# Nanobody variants against a clostridial putative vgr-related protein

The target, a putative vgr-related protein from Clostridia: MNELDKIKAGRFIKNNGRVLRTINILRYKYAKLTDTQYALDDMPENEMLDSVNYLTESEYIQLRDISSKTPATLADCEVDQLEAKLTDKGIKLLSGRLKDELVDI

The starting nanobody, numbered sequentially along the chain: EVQLVESGGGLVQPGGSLTLSCAASGFTVSDYNMAWYRQAPGKKRELVAAIEIRGLKYYMDSVKGRFTISRDNAKNSVYLQMNSLRAEDTAVYYCARLAFSPYGENSWGQGTLVTVSS

The predicted pose of the binder on its target:
């Protein structure tokens, strides 16, 4: 793995933790992804969405459509149509009860 | 004993500014997610702003760009800087230590009243 790939991997790991912790602030309620984006104003949108995809696929968060309140994905919806909430697995990760080397808690 | 004491509320004209303070005791503020909530008469208490343990900040839509949450770990305190105040910002403001688990309970201060009126 070249030096650029190592830097990108490290940013991905850090980004995953930052996105998860931001969503965790509102873990009693769904948080709009645009609120997460606003809070992470130094993170490029594409990197934030990469982290959202990883966290969703890993089942640490769940996404839904803001209007319909039904499960949704970034493949089907624009970022301004989506909100996220932590799952119990995501809470276990934040507490240290579960480990994921790709998430810097 | 966990205690949160808010101060800095008062009467202010629209467009004005206030700084709210929350002095914490019985715990270290940097170990917890901390938040400001507000409750207007007849309304549900709502989250205004939060700061998580590593310093990331959240704001509700209506206050973005106008309010700033911060903390001072040396003073064990949390602040809410409120600028460009509007009538709809009138509420009792509460400092909260957020529960880690959704099954846990937040710790609350007594509240400080902010009134935005001509």
């Amino acid at each position: 793995m070249n030096e650029l790939d190592k830097i990108k991997a490290g940013r991905f790991i850090k980004n995953n933790g930052r996105v998860l912790r931001t969503i965790n602030i509102l873990r009693y309620k769904y948080a709009k992804l645009t609120d997460t984006q606003y809070a992470l104003d130094d993170m490029p949108e594409n990197e934030m969405l990469d982290s959202v995809n990883y966290l969703t696929e890993s089942e640490y968060i769940q996404l839904r459509d803001i209007s319909s309140k039904t499960p949704a994905t970034l493949a089907d919806c624009e970022v301004d149509q989506l909100e996220a909430k932590l799952t119990d697995k995501g809470i276990k990760l934040l507490s240290g009860r579960l480990k994921d080397e790709l998430v810097d808690i | 004993e966990v205690q949160l004491v808010e101060s800095g509320g008062g009467l202010v004209q629209p467009g004005g500014s206030l700084t709210l303070s929350c002095a914490a005791s019985g715990f270290t503020v940097s170990d917890y997610n901390m938040a400001w909530y507000r409750q207007a008469p007849g309304k549900k208490r709502e989250l205004v702003a939060a700061i998580e343990i590593r310093g990331l900040k959240y704001y509700m839509d209506s206050v973005k760009g106008r309010f700033t949450i911060s903390r001072d770990n040396a003073k064990n305190s949390v602040y809410l800087q409120m600028n460009s105040l509007r009538a709809e910002d009138t509420a009792v403001y509460y400092c909260a230590r957020l529960a880690f688990s959704p099954y846990g309970e937040n710790s609350w201060g007594q509240g400080t009243l902010v009134t935005v009126s001509s």

All the structures here, and every gain, loss or tie in binding, are computed rather than measured.

## The loops around target residues 24 to 28

Mutant N33→D + A99→P versus the parent, here the starting design: weaker predicted binding. Binder N33 in CDR1 only grazes target N24 and R27, while A99 in CDR3 makes a backbone hydrogen bond to that arginine. Proline restricts the backbone and lacks an amide hydrogen, so it may disturb this bond, but the mutant gives no reliable complex to check.

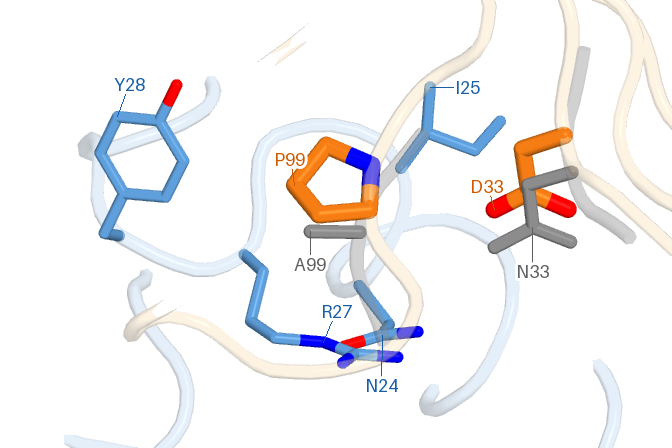
A99→P and N33→D near target N24, R27 and Y28, with old side chains in gray, new ones in orange and target residues in blue. Throughout, dashed lines are the polar contacts of just the one model drawn; the description keeps to bonds found in a majority of the models.

With N33→F + A50→V + Y58→L present, the binder's hold is expected to loosen. In the parent's CDR2, A50 rests against target I25, and Y58 covers target I25, L26 and D35. Losing that broad ring is a plausible cost, though the mutant cannot be placed with confidence and the three effects are inseparable.

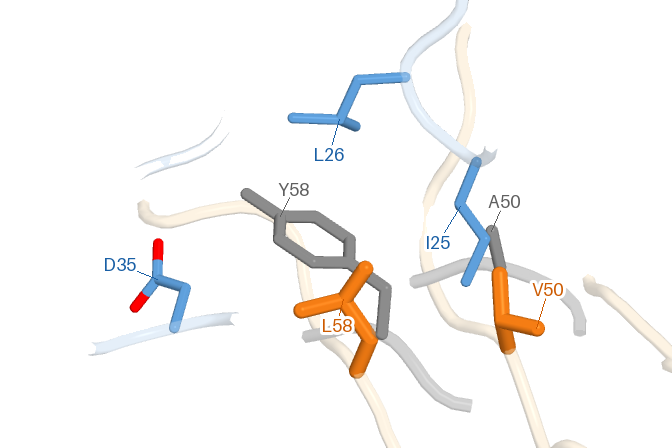
Y58→L and A50→V beside target I25, L26 and D35.

If I had to sum up the prediction for L98→V + S101→N + P102→V in a word, it'd be worse. Binder L98 brushes target I25, the S101 backbone bonds to target Y28, and P102 lies against target Y28 and I91. The proline may both shape CDR3 and supply a nonpolar surface, but the new contacts are too uncertain to confirm this.

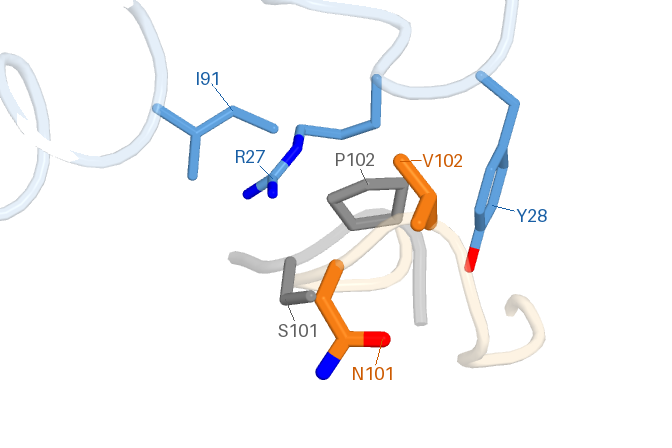
P102→V and S101→N with target R27, Y28 and I91.

## CDR2 and its partners in the other loops

In terms of predicted binding, R54→E + K57→Y is a step backward. Binder K57 hardly reaches target A39, whereas R54 lies against target R21 and I105, forms a salt bridge with D104 and hydrogen-bonds to the I105 backbone. Glutamate would relieve the like-charge pairing with target R21 but face the acidic D104. I suspect that is a poor trade, although no dependable structure shows it.

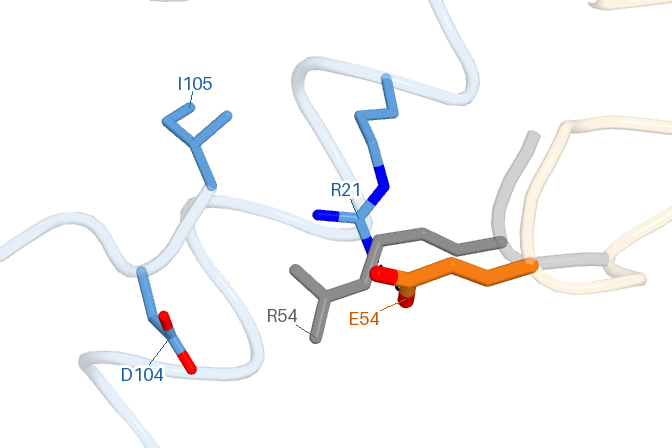
R54→E among target R21, D104 and I105.

For the L56→K + A99→G mutant, computed affinity declines. Binder L56 sits against target L40, a nonpolar partner ill suited to a charge, and glycine could slacken the backbone that bonds to target R27. Both explanations are inferences, since the mutant's placement is unresolved.

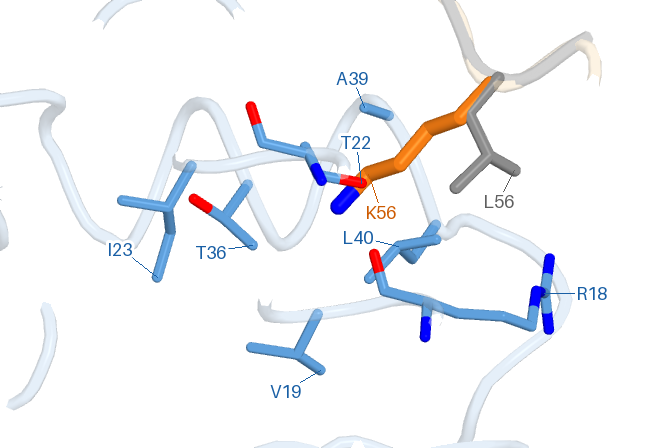
L56→K, laid onto the parent's pose, near target R18, T22, A39 and L40.

Modelled binding strength for R54→W + Y58→R seems lower than for the parent. Tryptophan cannot keep the salt bridge to target D104, and arginine brings a charge to where tyrosine covered target I25 and L26. Either could hurt, and there is no trustworthy complex to distinguish them. The starting design remains the parent.

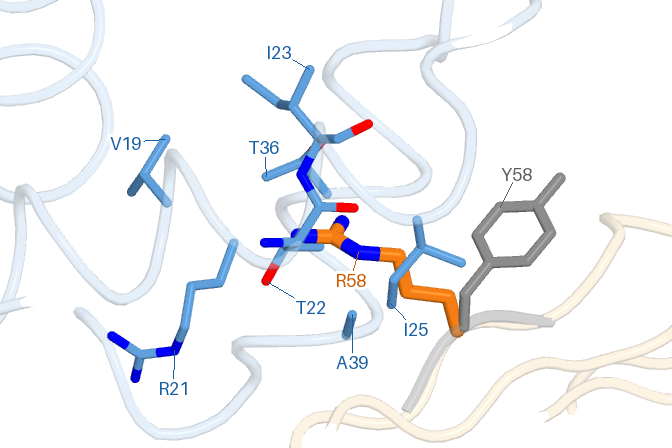
Y58→R, laid onto the parent's pose, near target T22, I25 and A39.

I53→Y + S101→Y versus the parent: stronger predicted binding, and both substitutions carry forward. Binder I53 had no steady partner, but Y53 lies against target R21, and aromatic rings generally suit arginine's flat guanidinium group. Position 101 exchanges a backbone bond to target Y28 for packing against target I91. Binder G104, through its backbone, and N106 also gain hydrogen bonds to target R27. Either tyrosine, or both, could be responsible.

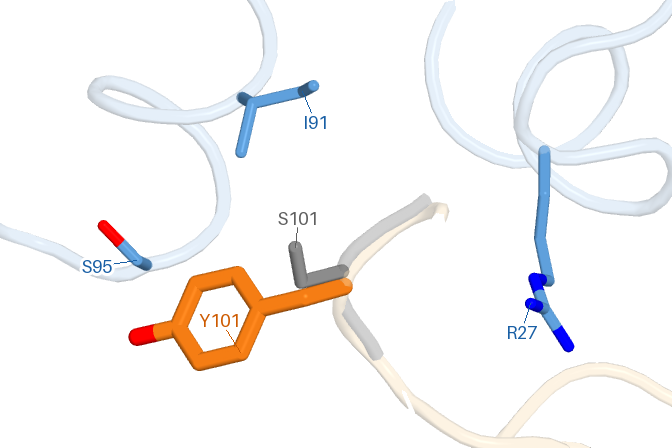
S101→Y beside target R27, I91 and S95.

With N33→T + L56→I + A99→W in place, the hold is predicted to tighten, and this mutant becomes the parent. Binder I56 keeps leucine's contacts with target R18 and L40 and adds T22, perhaps because its branch lies nearer the backbone. W99 makes a backbone bond to target R27, which alanine only grazed in the previous parent, while T33 gives up a faint contact with target N24. The gain belongs to the set.

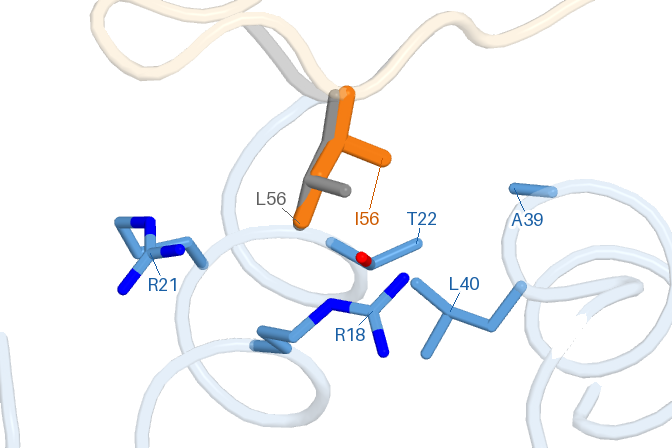
L56→I among target R18, T22 and L40.

My short verdict on Y58→H is far worse predicted binding. This substitution stands alone, so it shows that the residue covering target I25, L26 and D35 matters. Histidine is smaller and more polar than tyrosine and probably covers the two aliphatic side chains poorly, though no reliable arrangement emerges for it.

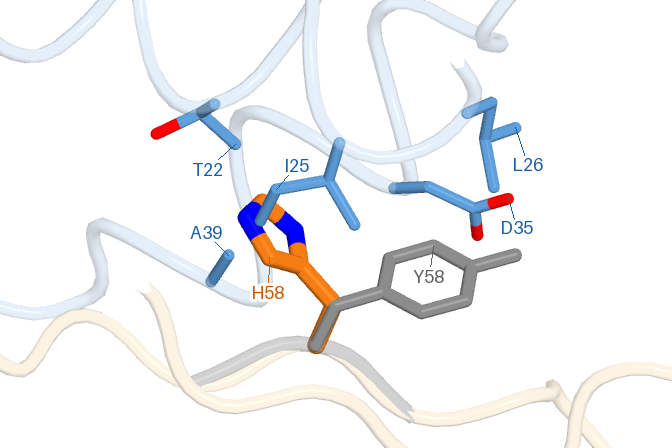
Y58→H, laid onto the parent's pose, with target I25, L26 and D35.

## CDR3 and the helix bearing target I91, L94 and S95

For predicted binding, K57→D + F100→I + Y101→E is a step back from the parent. Binder Y101 now rests against target I91 and S95 and hydrogen-bonds to S95; glutamate keeps only its backbone bond to target R27. I100 retains target L94, loses S95 and gains a backbone bond to R27, while position 57 still just skims target A39. Reduced coverage of the helix is the likeliest cost.

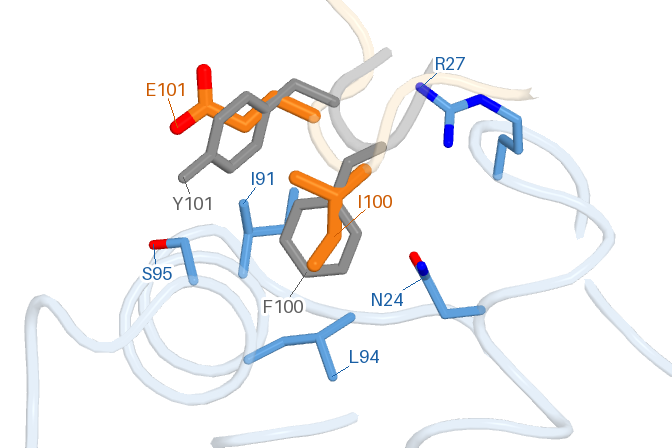
Y101→E and F100→I with target R27, I91, L94 and S95.

For F100→K, computed affinity improves, and the lysine stays in the parent from here. Phenylalanine lay against target L94 and S95, whereas K100 makes a backbone bond to target N24. Binder P102 now leans on target R27, although both it and N106 lose their hydrogen bonds to that residue. The lysine forms no salt bridge, so I would infer a better-seated loop, but the contacts do not fully explain the gain.

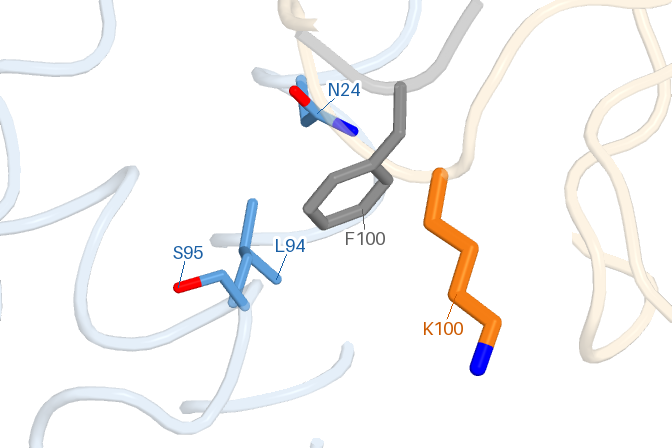
F100→K near target N24, L94 and S95.

Modelled binding for Y58→T + Y101→D + N106→R seems far weaker than for the parent. T58 gives up target I25, L26 and D35 and only brushes A39. Binder Y101 covered target L94 and S95 and bonded to R27 through its backbone; aspartate makes only glancing contacts. R106 loses a faint touch on target R27.

Elsewhere, binder R54 and I56 lose their packing on target R21 and L40, respectively, and binder D61 loses its salt bridge to target K32. Binder K64 gains a bond to the target Y38 backbone and a bridge to target D41, apparently too little to offset the loss of both rings.

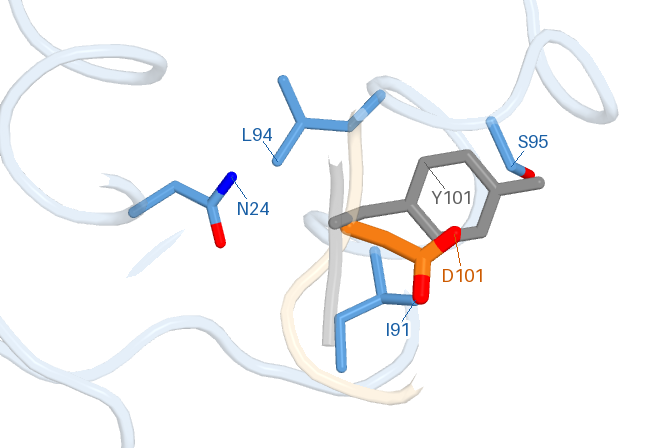
Y101→D near target N24, I91, L94 and S95.

## The binder face over target R18, R21 and I25

Y53→R + Y101→S versus the parent: far weaker in the prediction. R53 loses the packing on target R21, possibly through charge repulsion, and scarcely reaches target I105. S101 keeps the backbone bond to target R27 but no longer covers L94 and S95, and binder K100 loses its bond to target N24. This again suggests that the tyrosine side chains matter, without separating them.

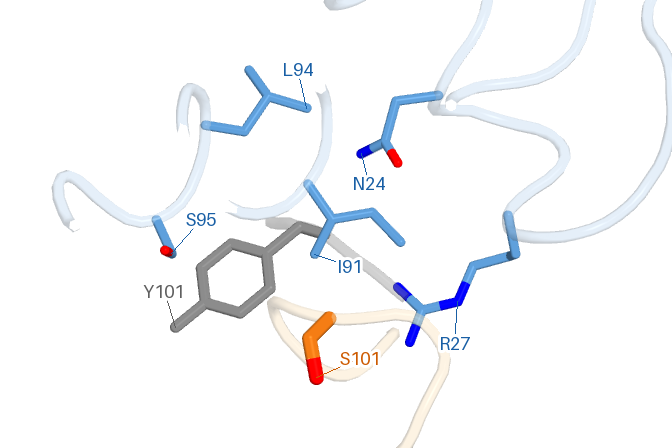
Y101→S with target R27, I91, L94 and S95.

With I56→F alone, the hold is expected to loosen sharply. Isoleucine touches both target R18 and L40, whereas phenylalanine keeps only R18, and the bridge from binder D61 to target K32 also goes. Both side chains are hydrophobic, so shape is the likely problem: the ring may be too bulky to sit here without shifting the binder.

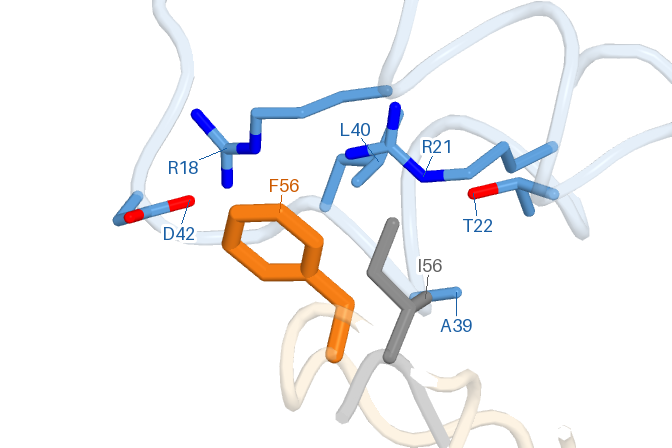
I56→F among target R18, T22, A39 and L40.

In a word, the prediction for I56→L + Y58→F is worse. Both positions keep their partners, with L56 adding target R21 and F58 adding target T22, so the contacts do not explain the loss. Isoleucine's branching or tyrosine's hydroxyl may matter, but this pair cannot tell us which.

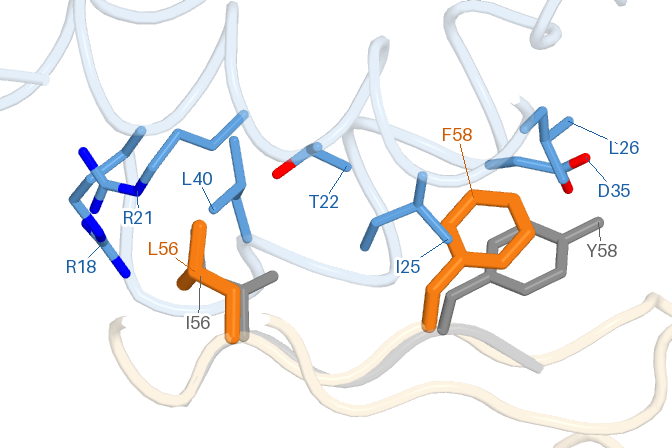
I56→L and Y58→F with target R18, R21, T22, I25, L26, D35 and L40.

In terms of computed binding, Y53→R + R54→K + Y58→M is a large step backward. R53 trades packing on target R21 for a bond to the target I105 backbone. K54 keeps its own bond to that backbone and remains beside the positive R21, but loses the packing on target I105 and the bridge to target D104. M58 covers target I25 and L26 but not D35. In CDR3, K100 loses its bond to target N24 and P102 its packing on target R27. The cost may well be shared among the substitutions.

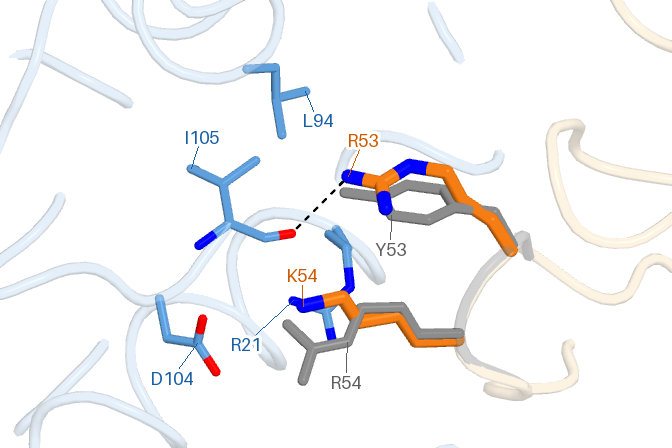
R54→K and Y53→R near target R21, D104 and I105.

## The interface as a whole

The best design carries N33→T + I53→Y + L56→I + A99→W + F100→K + S101→Y. It is predicted to bind far better than the start, with a confidently modelled interface.

Its sequence: EVQLVESGGGLVQPGGSLTLSCAASGFTVSDYTMAWYRQAPGKKRELVAAIEYRGIKYYMDSVKGRFTISRDNAKNSVYLQMNSLRAEDTAVYYCARLWKYPYGENSWGQGTLVTVSS

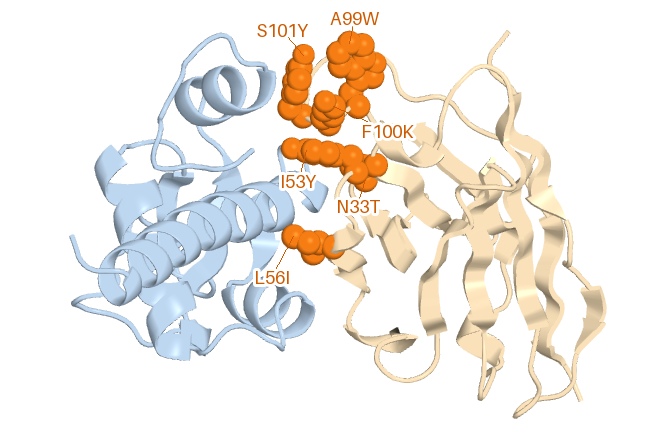
The whole final complex, with the target in pale blue, the binder in pale orange and side chains that differ from the start as orange spheres.

The predictions favor a closely fitted CDR2. The clearest preferences are tyrosine at 58, over target I25, L26 and D35, and a compact, branched isoleucine at 56, against target R18 and L40. Combined substitutions also support tyrosine at 53, on target R21, and arginine at 54, reaching target D104 and I105. Binder E52, D61 and K64 form salt bridges with target R21, K32 and D35, respectively, though no mutant tests them.

In CDR3, they favor lysine over phenylalanine at 100 and, less directly, tyrosine at 101 against target L94 and S95, with proline at 102 against target R27, Y28 and I91. The loop's backbone supplies hydrogen bonds to target N24 and R27.

The predictions argue most directly against histidine at 58 and phenylalanine at 56. Mutants with other replacements at 58, lysine at 56, arginine at 53, a replacement for R54, or a small or acidic residue at 101 also fare worse, though always with other substitutions alongside.